Target, a peptidoglycan-binding protein from Limnobaculum: MKPYSVTFIHALDYLLRAEGGYVNDPADRGGETKYGISKRAYPHLNIAALTEEQATDIYYRDYWLKAKCDQLPPGISLMVFDGIVQHGSTTAIQQLQRAPGVTDDGIIGQRTLISANTTMVSVRFICQRILTQRSRTYARIVANNPSQAKFISGWFNRLDSLMLAVEEVVG

Starting design, an 80-residue minibinder: RTIAEFQELVDDEGIDLSSLTLDENIELFTSFFEGTDPDDVDMGDIAEFIFSYIPDIEIAIALLHFLFLYFIRRRRRRRQ

The two are predicted to dock like this:
């Protein structure tokens, strides 16, 4: 019996399409990667033999639950989940916190959870503000290292796909 | 219509995007893409173009944000 919520499965289906399958790219700092799970993050894991079921459990345990995505409104949980994968936990949680205007300490605590669940504006509006924060993060990456400009097209196509996935759960 | 076609228009008209305000850039982009199916728009190409031609990062981000919402709203209207 699978403990996974419909909201998590929807978010994971989006994520797995975005991350692709097996890659072993020397330019990738994470090293060997499958389903977006990297050897750098899991040095004892046989990445090449990783199954989709194993990847699902890793994403659920180490990303979804660890960031308390199960306590966020649908849509916002998807934005945070994808953000953690792309930018790491601290940055993604700060992007969330800046959207409703709470202290952006990068720690998902009760103040952040309450703000996200009781906001006076729509969930869609909060997701759009997180999108702006993601865009700023990418812009800062390129400003600090212009050689990263070659990734802009892929990053923003991912954001576009992400917003389409958000519309499926908020609309 | 594609961003490559937009670039041709801008070049042919001699328009310097970096000299335009945010509102002028919004008007230029939305007018050009008004007839384009929003499902056919490549936001990655648009982003790459904007960061190449608009050096003011705050204007570039604001323009991209507006365009994301513009195409999202057009996609929603088509589904209704």
């Amino acid at each position: 019996m699978k403990p996974y919520s419909v909201t998590f499965i929807h978010a994971l289906d989006y994520l797995l399409r975005a991350e692709g399958g097996y890659v072993n790219d020397p330019a990738d700092r994470g090293g060997e990667t499958k389903y977006g799970i990297s050897k750098r993050a899991y040095p004892h894991l046989n990445i090449a033999a990783l199954t989709e079921e194993q990847a699902t459990d890793i994403y659920y345990r180490d990303y979804w639950l660890k960031a308390k995505c199960d306590q966020l409104p649908p849509g916002i949980s998807l934005m945070v989940f994808d953000g953690i994968v792309q930018h790491g936990s601290t940055t993604a949680i700060q992007q969330l916190q800046r959207a409703p205007g709470v202290t952006d300490d990068g720690i998902i605590g009760q103040r952040t959870l309450i703000s996200a669940n009781t906001t006076m504006v729509s969930v869609r509006f909060i997701c759009q503000r997180i999108l702006t924060q993601r865009s700023r993060t990418y812009a800062r990456i390129v400003a600090n290292n212009p050689s990263q400009a070659k990734f802009i097209s892929g990053w923003f196509n991912r954001l576009d796909s992400l917003m389409l996935a958000v519309e499926e759960v908020v609309g | 219509r594609t961003i490559a076609e937009f670039q041709e228009l801008v070049d042919d008209e001699g328009i310097d995007l970096s000299s335009l305000t945010l509102d002028e850039n919004i008007e230029l982009f939305t007018s050009f893409f008004e007839g384009t199916d929003p499902d056919d728009v490549d936001m990655g190409d648009i982003a790459e173009f904007i960061f190449s031609y608009i050096p003011d990062i705050e204007i570039a981000i604001a323009l991209l944000h507006f365009l994301f919402l513009y195409f999202i709203r057009r996609r929603r209207r088509r589904r209704q």

The site is a largely helical target surface running from Q128 to E167, faced by binder helices 3 and 4. Below, residues numbered above 120 belong to the target and all others to the binder. All structures and binding outcomes are computed, not measured. Each mutant is built on and compared with the incumbent, the best design so far.

The first mutant is A47S/R76Q. A47 rests on F156, and R76 forms a salt bridge with E167 while lying near the like-charged R124. Swapped into the starting design, the pair severely impairs predicted binding. No reliable complex emerges, so lost nonpolar contact and lost charge remain untested explanations.

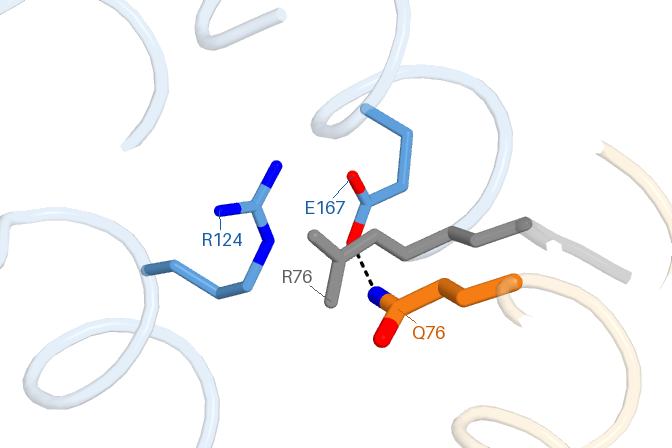
R76Q with target R124 and E167, showing the old side chain in gray, the new one in orange and target residues in blue. Throughout, dashed lines are the polar contacts of just the one model drawn; only those that persist from model to model count as bonds in the text.

H65N/I72L alters helix 4, where H65 hydrogen-bonds to T132 and I72 lies against M163 and E167. The target is predicted to be bound better, and this mutant becomes the incumbent. N65 contacts T132 and hydrogen-bonds to S135, while L72 adds L164. A compact amide may suit these hydroxyl groups, and leucine may fit the nonpolar patch better, but their contributions cannot be separated.

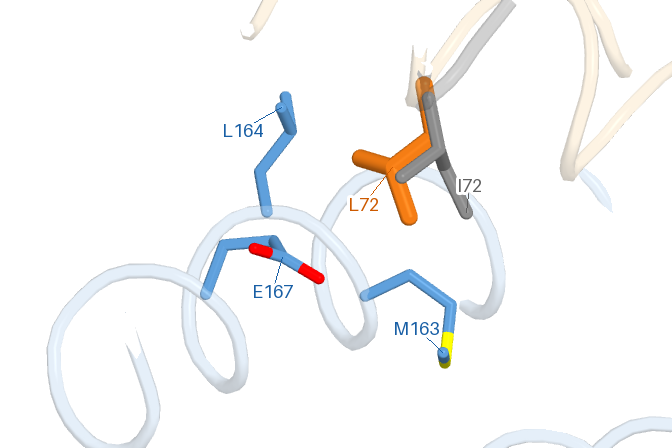
I72L with target M163, L164 and E167.

I61V/L64M changes I61, which touches R136 and A139, and L64, which touches F156. The substitutions enhance predicted affinity, and both are carried forward. V61 sits against S135 and R136, M64 retains F156, and L72 loses M163. The smaller valine and flexible methionine may settle more easily together, although the contacts show no clear gain.

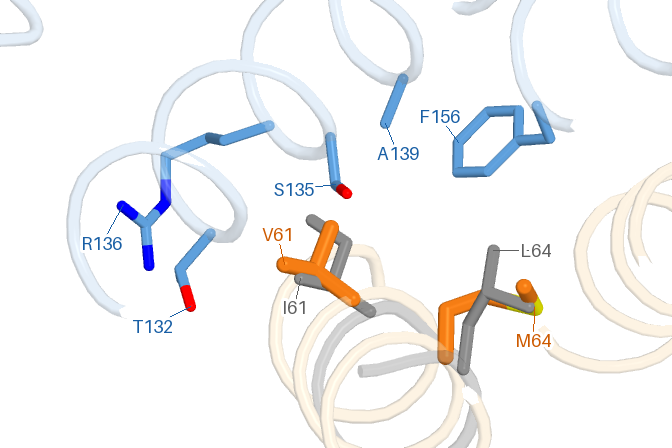
I61V/L64M with target T132, S135, R136, A139 and F156.

E48D/R76K involves E48, which grazes I152 and S153 from helix 3, and R76, the partner of E167. The pair leaves modelled affinity about as is, and the incumbent stays. D48 remains peripheral and K76 keeps the salt bridge, suggesting that either cation serves.

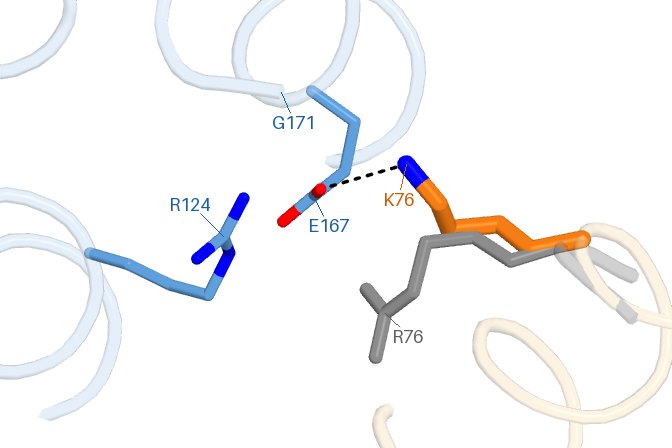
R76K with target R124, E167 and G171.

V61E/L69Q/R76D replaces residues contacting S135 and R136, Q128, and E167, respectively. Predicted affinity goes down sharply. E61 pairs with R136, but binder E58 loses its own bridge to that arginine. Q69 only skims the surface, and D76 puts a negative charge beside E167. Repulsion and looser packing probably outweigh a salt bridge that merely changes hands.

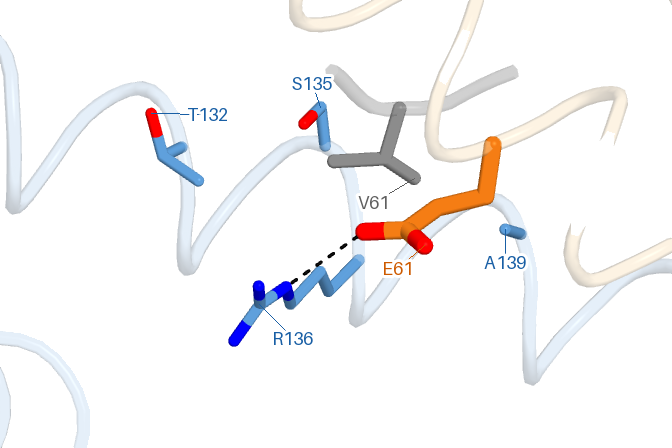
V61E with target T132, S135, R136 and A139.

In M43H/F68V, the original M43 lies against D160, and F68 against L131, F156, L159 and D160. Swapped into the incumbent, these changes impair predicted binding. H43 keeps its contact, but V68 only brushes L131 and M163, and the hydrogen bond from binder D42 to N157 disappears. Valine is probably too short for this largely hydrophobic pocket.

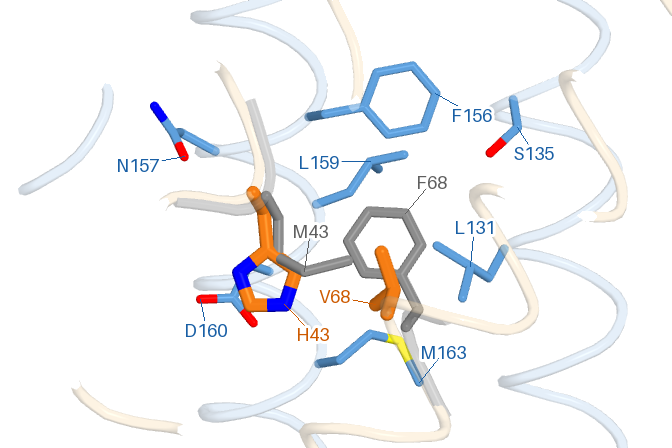
F68V/M43H with target L131, S135, F156, N157, L159, D160 and M163.

G44T/I57V/L72H changes G44, whose backbone hydrogen-bonds to N157, I57, which grazes A139 and A143, and L72, which contacts E167. The target is expected to be bound far worse. The model finds no dependable arrangement. Threonine may crowd the close approach at position 44, though the other mutations could also contribute.

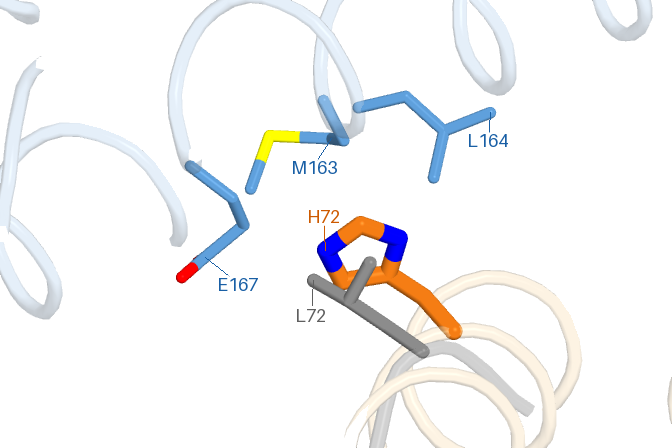
L72H with target M163, L164 and E167.

F68L/L72Y alters F68, in the pocket around L131 and F156, and L72, beside E167. The substitutions reduce predicted affinity. Y72 touches M163 and L164 and hydrogen-bonds to E167, but L68 reaches only D160 and M163. As with valine, lost contact with L131, F156 and L159 as a group is the likely cost.

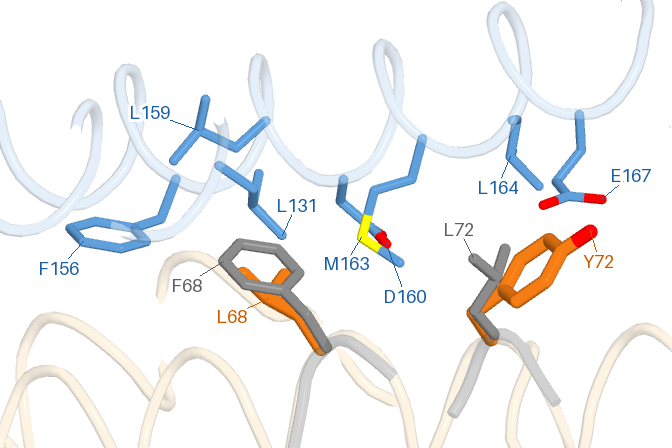
F68L/L72Y with target L131, F156, L159, D160, M163, L164 and E167.

In D42N/I57L/N65E, loop residue D42 starts out hydrogen-bonded to N157, I57 near A139 and A143, and N65 hydrogen-bonded to T132. The combination greatly weakens modelled affinity. N42 keeps its bond and L57 meets A143. E65 trades its hydrogen bond for a salt bridge with R136, while V61 loses S135. A longer, charged residue may fit poorly at position 65, but its effect is not isolated.

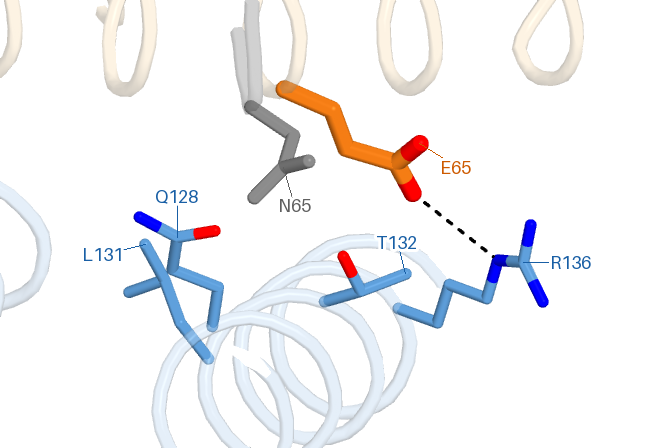
N65E with target Q128, L131, T132 and R136.

G44P/R75N/R76Q changes the glycine bonded to N157 and the arginines paired with D160 and E167. Predicted affinity falls steeply, and no trustworthy complex is obtained. Proline lacks a backbone NH and can distort a helix, and neutral amides cannot form salt bridges, so several causes are plausible.

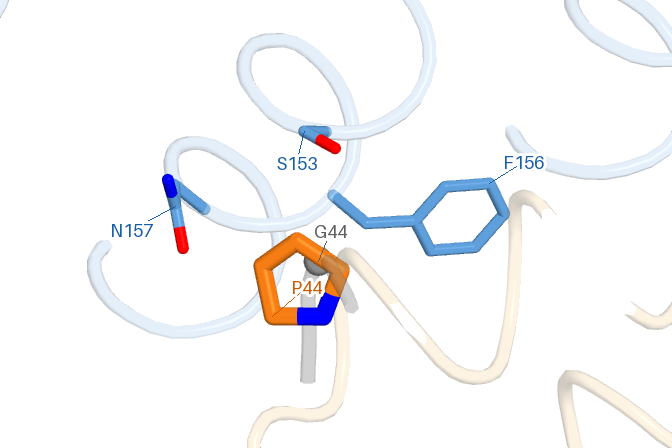
G44P with target S153, F156 and N157.

M43A/D45E/R75W replaces M43 and R75, both of which engage D160, and D45, which grazes S153. In the incumbent, these changes strongly impair computed binding. A43 and E45 keep their predecessors' partners, but W75 finds no stable contact. Loss of the salt bridge to D160 is the likeliest explanation.

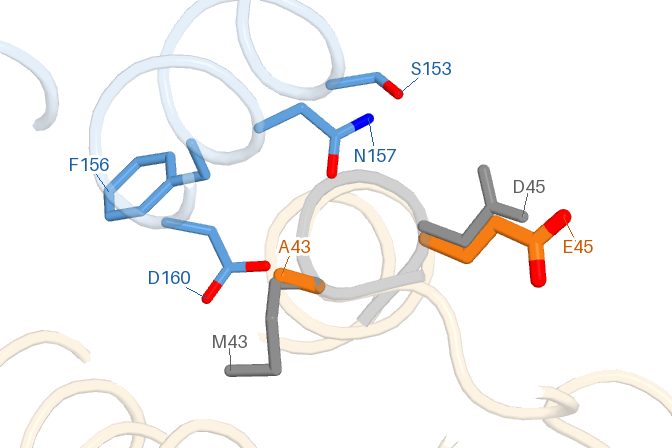
M43A/D45E with target S153, F156, N157 and D160.

R75I/R76A alters only the helix 4 arginines that pair with D160 and E167. The target is predicted to be bound much worse. I75 leans on L164 and A76 makes no lasting contact. Nonpolar packing apparently cannot replace charge pairing along this acidic stretch.

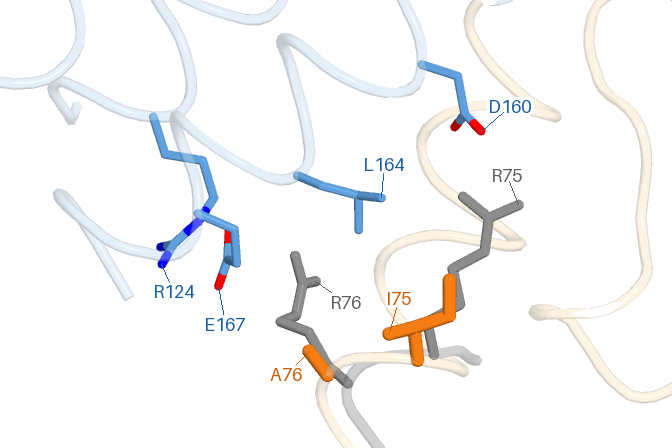
R75I/R76A with target R124, D160, L164 and E167.

G44L/L72I/R76Y changes the N157 partner G44 and the E167 partners L72 and R76. The substitutions greatly reduce predicted affinity, leaving no credible complex to inspect. Isoleucine occupies position 72 in the starting design, so suspicion falls more on bulk at 44 or the aromatic residue at 76.

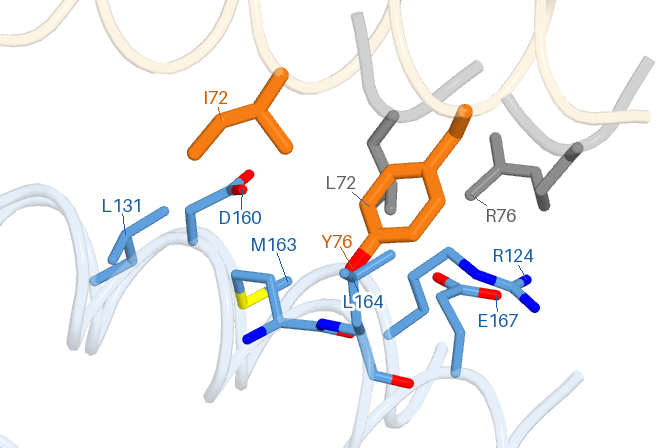
R76Y/L72I with target R124, L131, D160, M163, L164 and E167.

D45Q/R76H replaces D45, at the margin near S153, and R76, bridged to E167. Modelled affinity is essentially unchanged, and the incumbent stays. Q45 remains marginal, while H76 hydrogen-bonds to E167 without the close like-charge approach to R124. A salt bridge at 76 thus seems dispensable if a suitable polar contact takes its place.

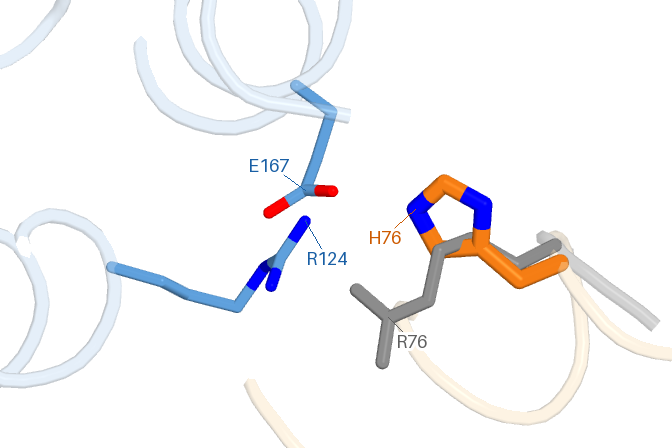
R76H with target R124 and E167.

M43E/D45E/F51A alters helix 3, where M43 touches D160, D45 grazes S153, and F51 lies against A139, I152 and F156. Predicted affinity drops markedly. The binder docks differently, with A51 against P146, E43 just reaching I152 and E45 free of steady contact. Removing the aromatic ring and placing an acid near D160 could each unsettle the original pose.

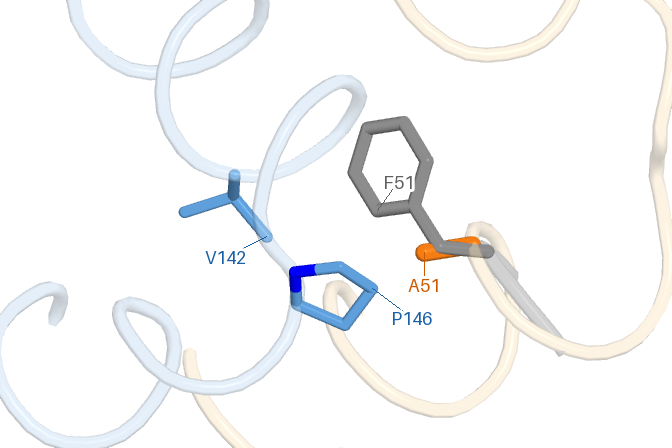
F51A with target V142 and P146, the incumbent superimposed on the mutant's pose.

D42N/P55K/F68M changes the N157 partner D42, the loop residue P55, which has no stable target contact, and F68 in the pocket. Swapped into the incumbent, the changes boost predicted binding and are kept. N42 preserves the hydrogen bond, K55 stays off the target, and L72 regains M163. M68 retains L131, F156, L159 and D160, suggesting that methionine has the reach valine and leucine lack. No mutation can be credited alone, and D42N also occurs in a much poorer mutant.

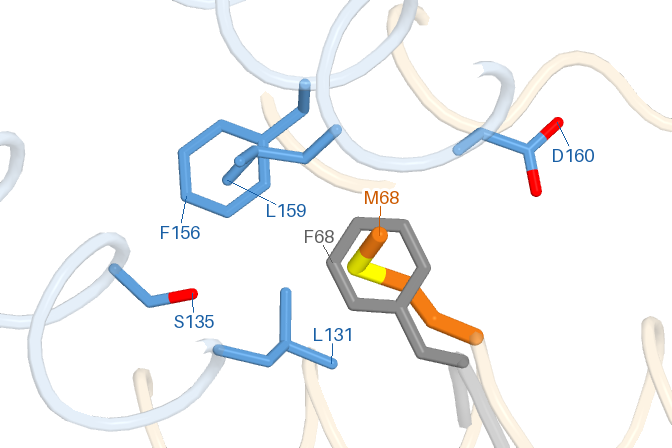
F68M with target L131, S135, F156, L159 and D160.

This mutant is the best overall, with a confidently modelled interface and far better predicted binding than the start. It carries D42N/P55K/I61V/L64M/H65N/F68M/I72L.

Final design: RTIAEFQELVDDEGIDLSSLTLDENIELFTSFFEGTDPDDVNMGDIAEFIFSYIKDIEIAVALMNFLMLYFLRRRRRRRQ

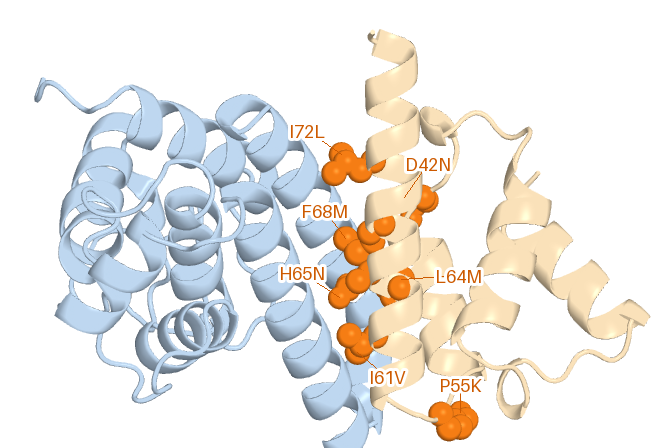
The final complex, with the target in pale blue, the binder in pale orange and side chains that differ from the start as orange spheres.

The predictions favor a hydrophobic core around target F156, supplied by binder A47, F51, M64 and a residue at 68 that reaches L131 and L159, such as methionine or phenylalanine. They also favor valine at 61, a neutral amide at 65 for T132 and S135, and leucine at 72 against M163 and L164. At the edges, the preferred designs keep G44 and a hydrogen-bonding residue at 42 for N157, E58 for R136 and R140, and R75 for D160. Position 76 accepts arginine, lysine or histidine opposite E167, and the peripheral positions 45 and 48 tolerate the modest changes D45Q and E48D.

Because every mutant combines mutations, the cautions are inferences. The predictions disfavor replacing G44 or R75, truncating F51, placing short or branched residues at 68, and adding acids at 43, 61, 65 or 76.